# Designing a minibinder for desulfoferrodoxin

The target is desulfoferrodoxin from Lachnospiraceae.

Target sequence: MEFYKCGSCQSIALEVIAGEDACEKSFGKLDSNCVEASNEKHLPAVERDGDTITVTVGSVEHPMLEEHYIMFIYLETCCGGILKKLKPNDAPKAVFQVPKGETPKAVYEYCNIHGLWKTEIA

Starting minibinder: GIRNYFVLIEFDENGLPIASITYEDGEKIKDNIKPNSKYRYKVERLIVEGDTILIKILGRVKSFKEAKRILDEAVEEYKNQ

Predicted complex (target, then binder):
């Protein structure tokens, strides 16, 4: 799974999803874990219980303010993924049910200030 | 900047995405693109339910024609529900 950021509107795309005509926006690929910021607040903390994956961002709770918040949490599997959108004042948390027959691979989160962060799932 | 992927996205009447085709060889070297990948096109079904997006990979193919066929089947199945 690849994530992209719009340079003008700060939108994040899961791959290039927007295909509208006359779009002048450019999208730059995001690299995970490359922005200097607190690892404790940004690296997703992952707990597994059977087919349930609970993600908190991070081991120290990240702010969820209008100007500074986690915009989404994403579970990547062998066969697709599940994206949970978050808003200011939501808990920086997501609970995923792994689809039958799929193997979880990684969790991502995106902070509107500090970028994309990834934790691998063994 | 420049576009790094060719993307085809089919939307429903409400503007929600149904399925998409992405070019997996990405934004690497545009002028020196070699088809080194076993697959060039990834077709995905997108299911939006509130604040959650479920993504299912439908196939990876070398031909846009085949990718389009897979996408069209997914769109038709959605519209016939």

However plausible they seem, all the structures and binding effects here are computed predictions, not measurements.

## Round 1

The starting binder is the first template. Its Glu27 grazes target Lys29, while its loop residue Asp51 rests against target Lys84 and forms a backbone hydrogen bond with Lys85. What follows from swapping glutamate 27 to alanine and aspartate 51 to isoleucine?

The variant ranks far worse and cannot be placed reliably. Losing an acid beside two target lysines may be costly, though the swaps are not separated.

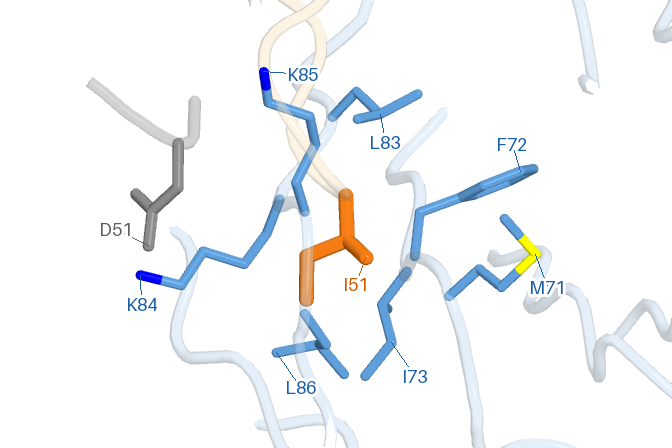
Aspartate 51 to isoleucine, overlaid on the template pose near target Lys84 and Lys85, with the old side chain gray, the new one orange and target residues blue. Each close-up shows one of several predicted models, with close polar atoms joined by dashes; the description keeps to bonds found in a majority of the models.

## Round 2

Binder Leu54, in the fifth strand, lies against target Ile82. How does leucine 54 to asparagine fare alongside aspartate 51 to phenylalanine, next to target Lys84?

It underperforms in silico, leaving the binding position uncertain. Asparagine is probably a poor partner for hydrophobic Ile82, and the loop again loses its charge.

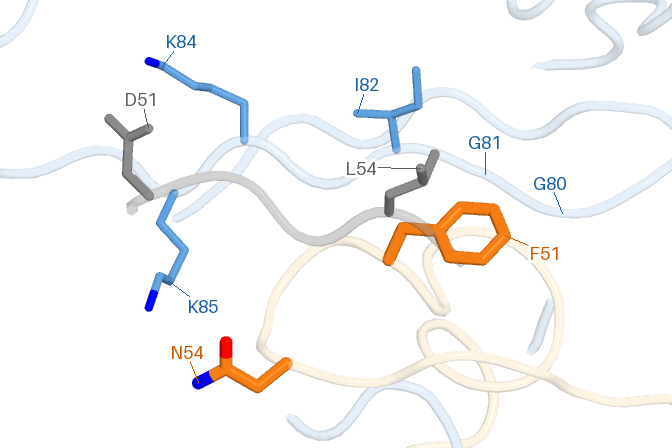
Aspartate 51 to phenylalanine and leucine 54 to asparagine, overlaid on the template pose near target Ile82 and Lys84.

## Round 3

Binder Val7, in the first strand, touches target Val16 and Ile17. Binder Ile53 meets target Leu83 through both packing and a backbone hydrogen bond. What do valine 7 to serine and isoleucine 53 to phenylalanine do?

Predicted binding is much weaker, and no trustworthy arrangement emerges. Serine gives up hydrophobic surface, while phenylalanine may be too bulky where the strands pair.

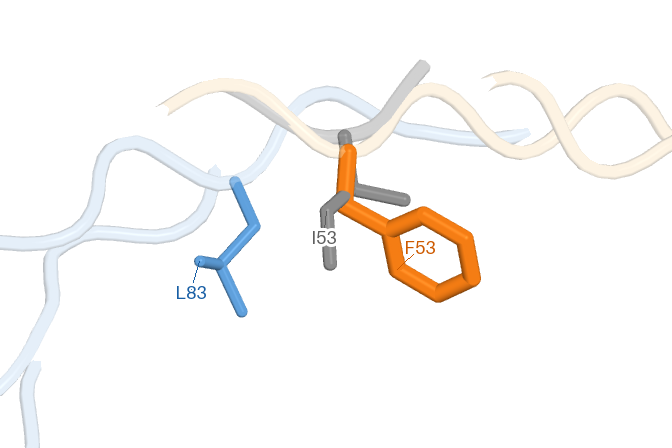
Isoleucine 53 to phenylalanine beside target Leu83.

## Round 4

In the binder's second strand, Thr22 hydrogen-bonds to target Glu15. Binder Ile55 contacts target Tyr74 and Gly81, pairing backbones with the latter. How do threonine 22 to tyrosine and isoleucine 55 to glutamate compare with the template?

They are predicted to be strongly deleterious, with no dependable complex. A charge may fit badly in the nonpolar space Ile55 fills, although the tyrosine could contribute.

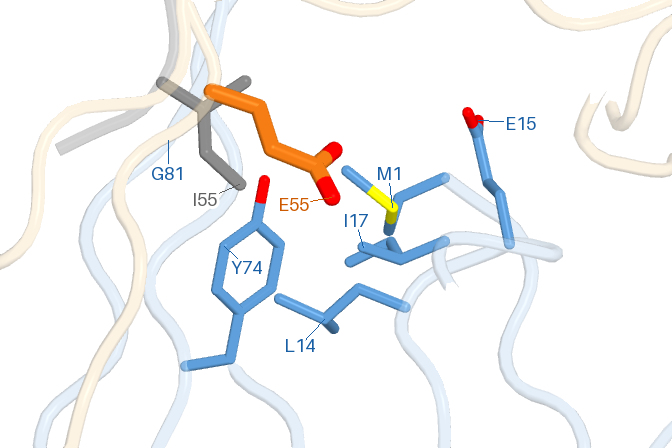
Isoleucine 55 to glutamate, overlaid on the template pose near target Tyr74 and Gly81.

## Round 5

Binder Thr52 only skims target Ile82, Leu83 and Lys84, just after Asp51 meets Lys84 and Lys85. What happens with aspartate 51 to arginine and threonine 52 to serine?

The design ranks far worse, its placement unresolved. Arginine could be repelled by the target's lysines, and serine favors strands less than threonine does.

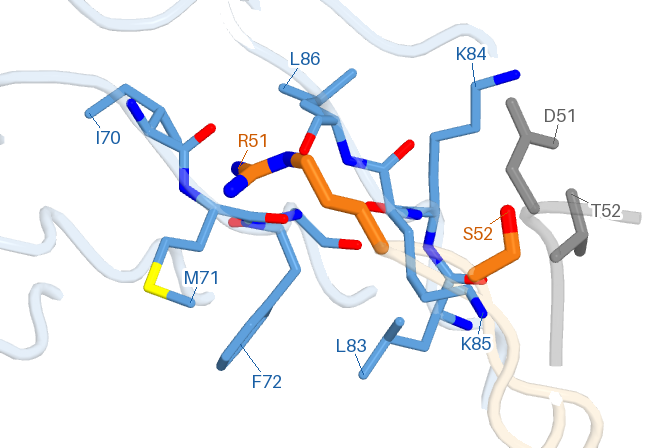
Aspartate 51 to arginine and threonine 52 to serine, overlaid on the template pose near target Leu83, Lys84 and Lys85.

## Round 6

Binder Ile53 and Ile55 sit against target Leu83 and Tyr74, respectively. What is the effect of isoleucine 53 to phenylalanine with isoleucine 55 to threonine?

This pair underperforms badly in silico and yields no convincing pose. Threonine keeps the branched shape but adds polarity, so shape alone may not suffice. The phenylalanine is equally suspect.

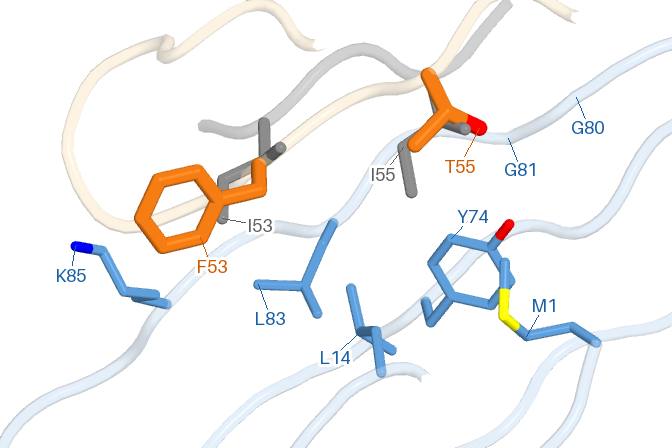
Isoleucine 53 to phenylalanine and isoleucine 55 to threonine, overlaid on the template pose near target Tyr74 and Leu83.

## Round 7

Binder Asp51 and Ile55 bond to the target backbone at Lys85 and Gly81. How do aspartate 51 to tyrosine and isoleucine 55 to tryptophan perform?

Predicted binding is far weaker, and the binder's location is again unclear. Backbone bonds need no particular side chain, but large rings could hold the strands apart.

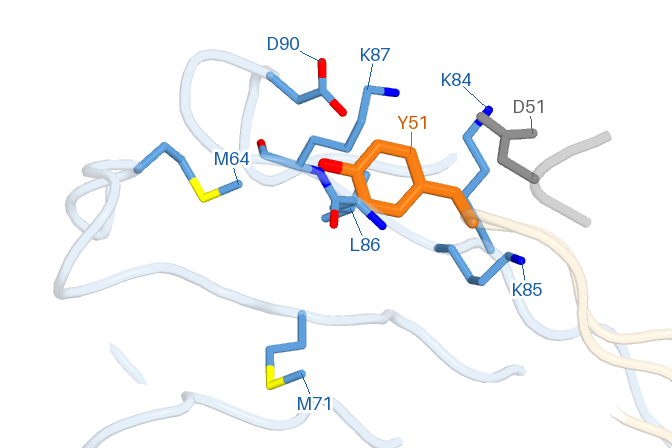
Aspartate 51 to tyrosine, overlaid on the template pose near target Lys84, Lys85 and Lys87.

## Round 8

Binder Phe11, in the first strand, brushes target Ile17, and binder Leu54 leans on target Ile82. What comes of phenylalanine 11 to lysine and leucine 54 to tyrosine?

The variant ranks better and becomes the template, carrying both swaps forward. Tyr54 still contacts Ile82, while Lys11 finds no lasting partner. The binder shifts, parting its Ile9 from target Ile17 and its Ile55 from target Tyr74. Tyrosine may cover Ile82 more broadly, but the contacts do not clearly explain the gain.

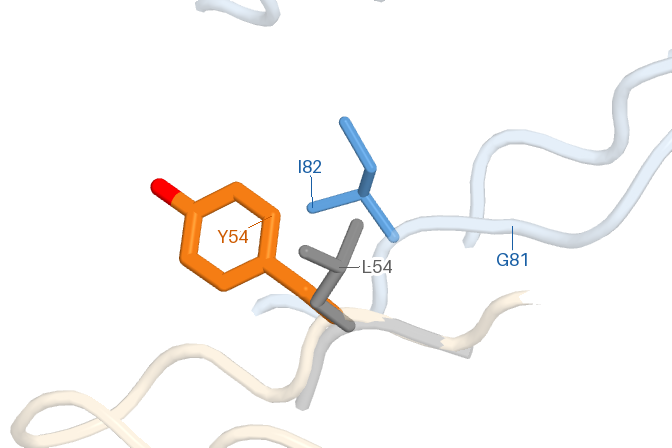
Leucine 54 to tyrosine beside target Gly81 and Ile82.

## Round 9

Binder Lys11 has no regular target contact, and Tyr54 sits on target Ile82. Where do lysine 11 to alanine and tyrosine 54 to leucine lead?

They lead to much weaker predicted binding, so the template stands. Ala11 stays out of contact and Leu54 still meets Ile82. The pose moves, bringing binder Tyr5 onto target Glu15 but costing binder Ile53 its packing with target Leu83. At least one of Lys11 and Tyr54 appears to matter.

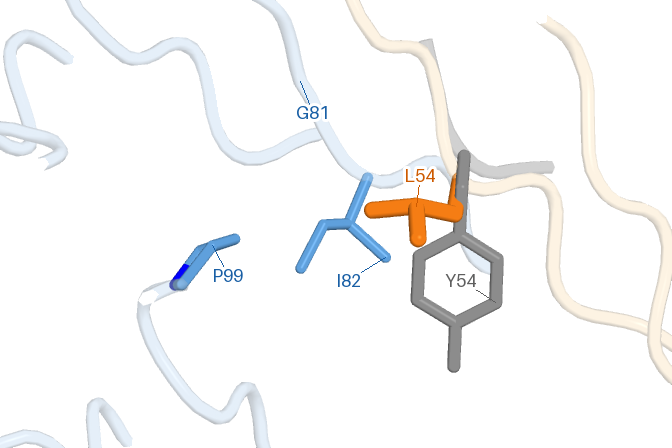
Tyrosine 54 to leucine near target Gly81, Ile82 and Pro99.

## Round 10

Binder Ile2, in a loop, touches target Gly28, and Lys42, in the fourth strand, forms a salt bridge with target Glu15. What about isoleucine 2 to leucine with lysine 42 to histidine?

The combination is predicted to be deleterious. Leu2 moves to target Ser26, and His42 packs against and hydrogen-bonds to Glu15. Binder Asn4 and Ile55 gain contacts with target Tyr4 and Tyr74, respectively. Histidine is mostly uncharged, so the lost salt bridge may outweigh these additions.

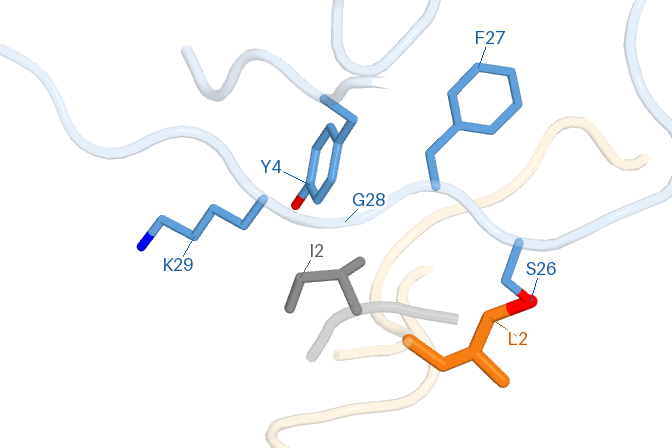
Isoleucine 2 to leucine near target Ser26, Phe27 and Gly28.

## Round 11

In the binder's first strand, Tyr5 rests on target Tyr4, and Phe6 on target Glu15 and Ala18. How do tyrosine 5 to alanine and phenylalanine 6 to tryptophan rank?

They rank about level with the template and are not kept. In a shifted pose, Ala5 loses contact, while Trp6 spans target Glu15 through Ala18 and hydrogen-bonds to the Glu15 backbone. Gain and loss may cancel, or neither may matter much.

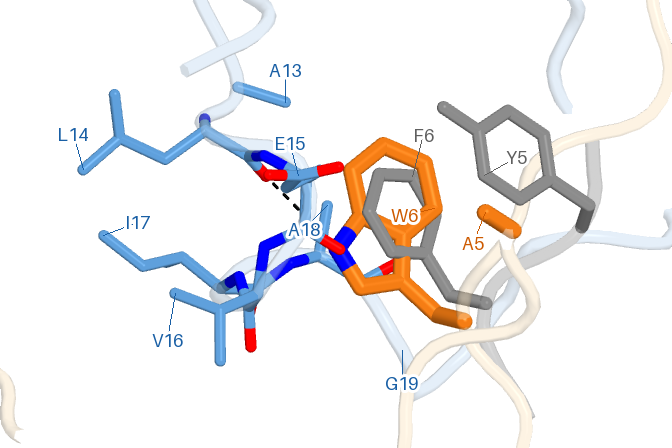
Phenylalanine 6 to tryptophan and tyrosine 5 to alanine, with target Glu15 through Ala18.

## Round 12

Binder Tyr5 touches target Tyr4. In this template, Asp51 lies against target Lys84 and Lys85, keeps its backbone bond and forms a salt bridge with Lys87. What do tyrosine 5 to asparagine and aspartate 51 to tryptophan bring?

The variant underperforms severely in silico, with no credible docking. Since round 11 tolerates losing Tyr5, suspicion falls mainly on removing the acid from this lysine-rich patch.

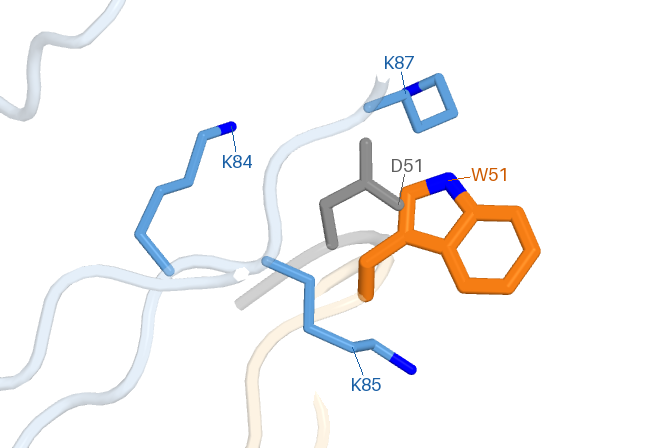
Aspartate 51 to tryptophan, overlaid on the template pose near target Lys84, Lys85 and Lys87.

## Round 13

Binder Ile2 contacts target Gly28, whereas Ser37, in another loop, has no steady partner. What results from isoleucine 2 to serine and serine 37 to aspartate?

The pair is predicted to be neutral and is set aside. Ser2 grazes target Tyr4 and Lys29, Asp37 stays clear, and binder Asn4 gains hydrogen bonds to target Glu2 and Tyr4. Ile2 seems dispensable, which points further toward Lys42 in round 10.

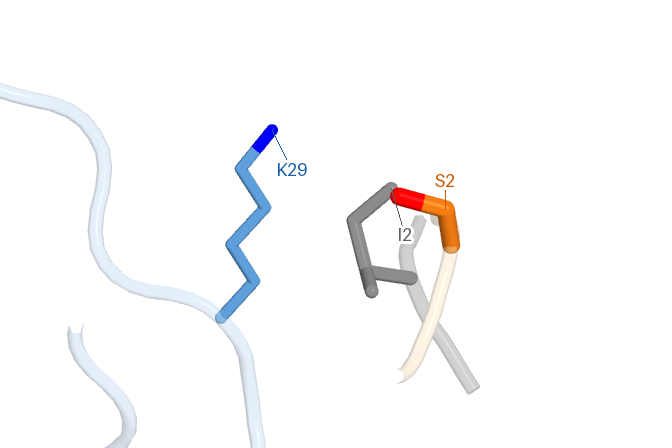
Isoleucine 2 to serine near target Lys29, with the old binder overlaid on the new pose.

## Round 14

Binder Thr22 touches target Glu15. Binder Ile57, in the fifth strand, lies along target Cys79 and Gly80, bonding to the Cys79 backbone. How do threonine 22 to asparagine and isoleucine 57 to tryptophan fare?

Predicted binding is essentially unchanged, and the template stays. The pose shifts, and Asn22 bonds to the Glu15 backbone and reaches target Val16. Trp57 keeps the old contacts and adds target Cys78, suggesting that this end of the strand has room for bulk.

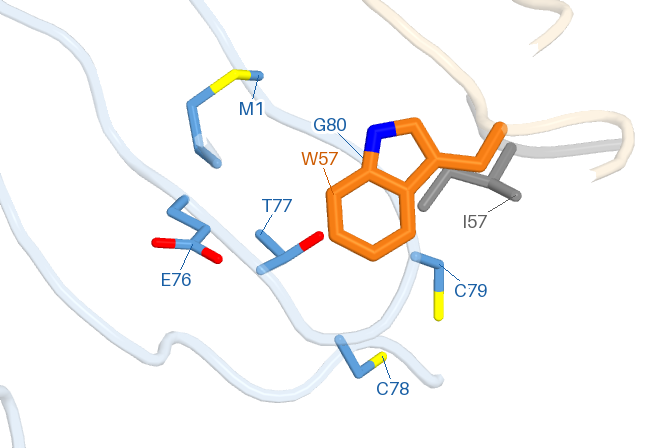
Isoleucine 57 to tryptophan beside target Cys78, Cys79 and Gly80.

## Round 15

Binder Ile9 skims target Val16 and Ala18, and Leu46, in the fourth strand, packs against Val16. What follows isoleucine 9 to phenylalanine and leucine 46 to methionine?

The ranking hardly moves, so neither is retained. Phe9 settles onto target Val16, Ala18 and Gly19, and Met46 keeps Val16, while binder Asp51 loses its packing with target Lys85. This patch seems to accept varied hydrophobic shapes.

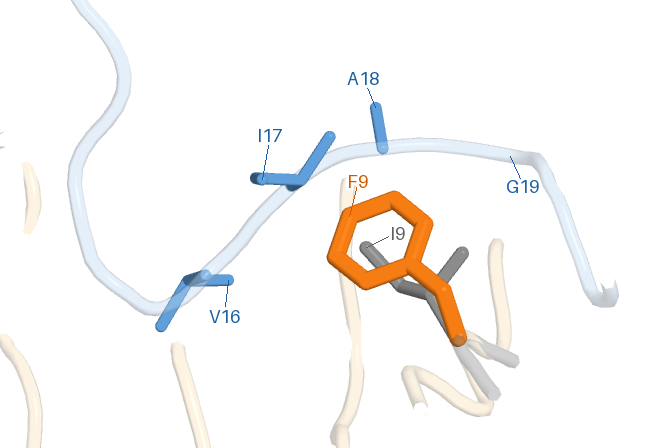
Isoleucine 9 to phenylalanine near target Val16 through Gly19.

## Round 16

Binder Thr22 rests on target Glu15, and Glu44, in the fourth strand, brushes target Met1 and Val16. What is expected of threonine 22 to isoleucine with glutamate 44 to arginine?

The variant only matches the template in silico and is dropped. Ile22 still touches Glu15. Arg44 packs against Glu15 and Val16, forming a salt bridge and a hydrogen bond to the Glu15 backbone. Perhaps a second positive partner adds little where binder Lys42 already serves.

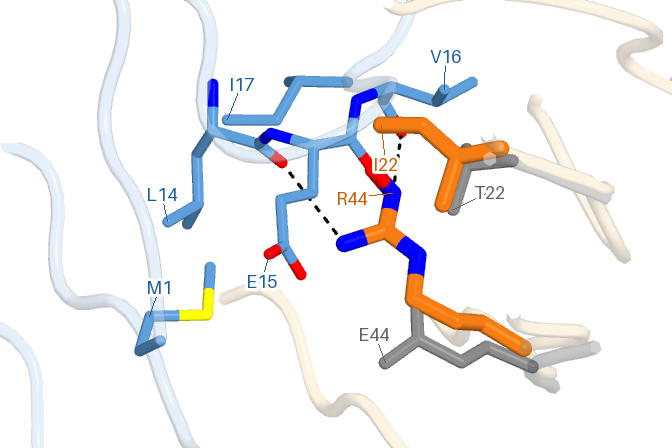
Glutamate 44 to arginine and threonine 22 to isoleucine near target Glu15 and Val16.

## Round 17

Binder Ile9 lightly touches target Val16 and Ala18, and Thr22 meets target Glu15. How do isoleucine 9 to methionine and threonine 22 to alanine perform?

The effect is predicted to be neutral, leaving the template in place. Met9 only grazes Val16, and Ala22 loses contact. With asparagine, isoleucine and alanine all tolerated, position 22 probably contributes little.

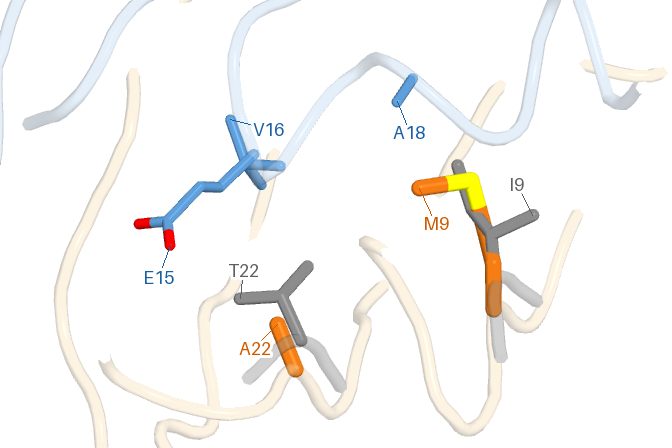
Isoleucine 9 to methionine and threonine 22 to alanine near target Glu15, Val16 and Ala18.

## Round 18

Binder Asn14 and Leu16 share a loop, and neither touches the target consistently. What do asparagine 14 to aspartate and leucine 16 to isoleucine do?

This variant far outperforms the template in silico, and both swaps are kept. The pose shifts: Ile16 and binder Pro17 pack against target Tyr4, and the backbone of binder Gly15 hydrogen-bonds to it. Binder Ile9 now meets target Glu15, while Asp14 stays out of contact. The loop may have become a better cradle for Tyr4, though neither swap can be credited alone.

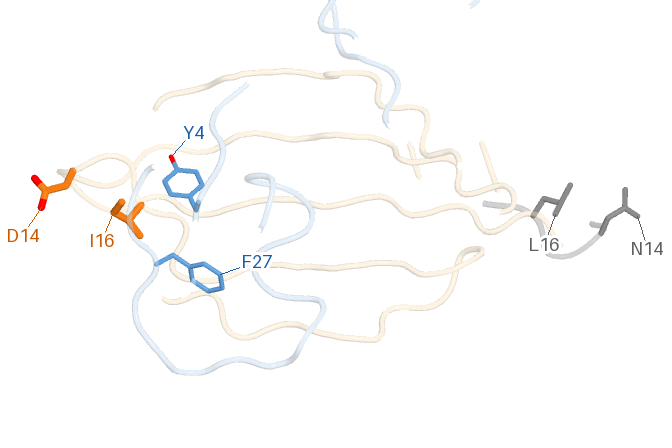
Leucine 16 to isoleucine and asparagine 14 to aspartate near target Tyr4 and Phe27, with the old binder overlaid on the new pose.

## The best design and what the target wants

The round 18 design is the best overall. It carries Lys11, Asp14, Ile16 and Tyr54, ranks far above the start and has a confidently predicted interface.

Final sequence: GIRNYFVLIEKDEDGIPIASITYEDGEKIKDNIKPNSKYRYKVERLIVEGDTIYIKILGRVKSFKEAKRILDEAVEEYKNQ

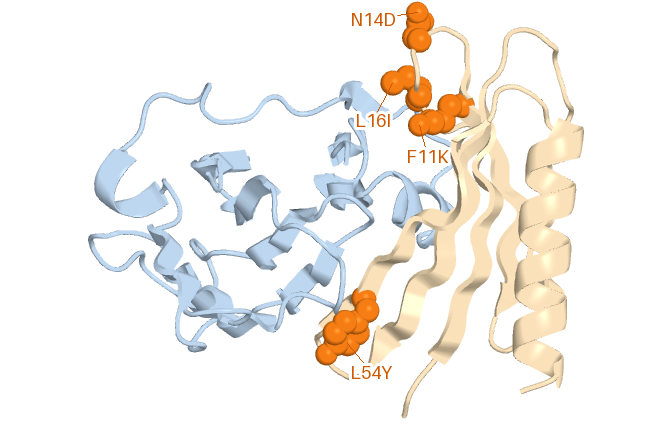
The final complex, with the target pale blue, the binder pale orange and side chains that differ from the start as orange spheres.

The predictions favor a binder strand whose positions 51, 53, 55 and 57 pair backbones with target Lys85, Leu83, Gly81 and Cys79. They favor aspartate at 51 beside target Lys87, isoleucine at 53 and 55 against target Leu83 and Tyr74, and tyrosine at 54 over target Ile82. Position 57 accepts isoleucine or tryptophan.

Elsewhere, the favored binder gives target Glu15 positive partners, with Lys11 and Lys42 both forming salt bridges in the final model. It places a hydrophobic side chain at 46 against target Val16, and its Gly15, Ile16 and Pro17 hold target Tyr4.

The predictions disfavor hydrophobic, aromatic or positive replacements at binder position 51, phenylalanine at 53, polar or bulky residues at 55, and giving up Lys42. Because every swap comes paired with another, each of these preferences is an inference. Extra contacts alone, as at binder positions 6, 9 and 44, bring no predicted gain.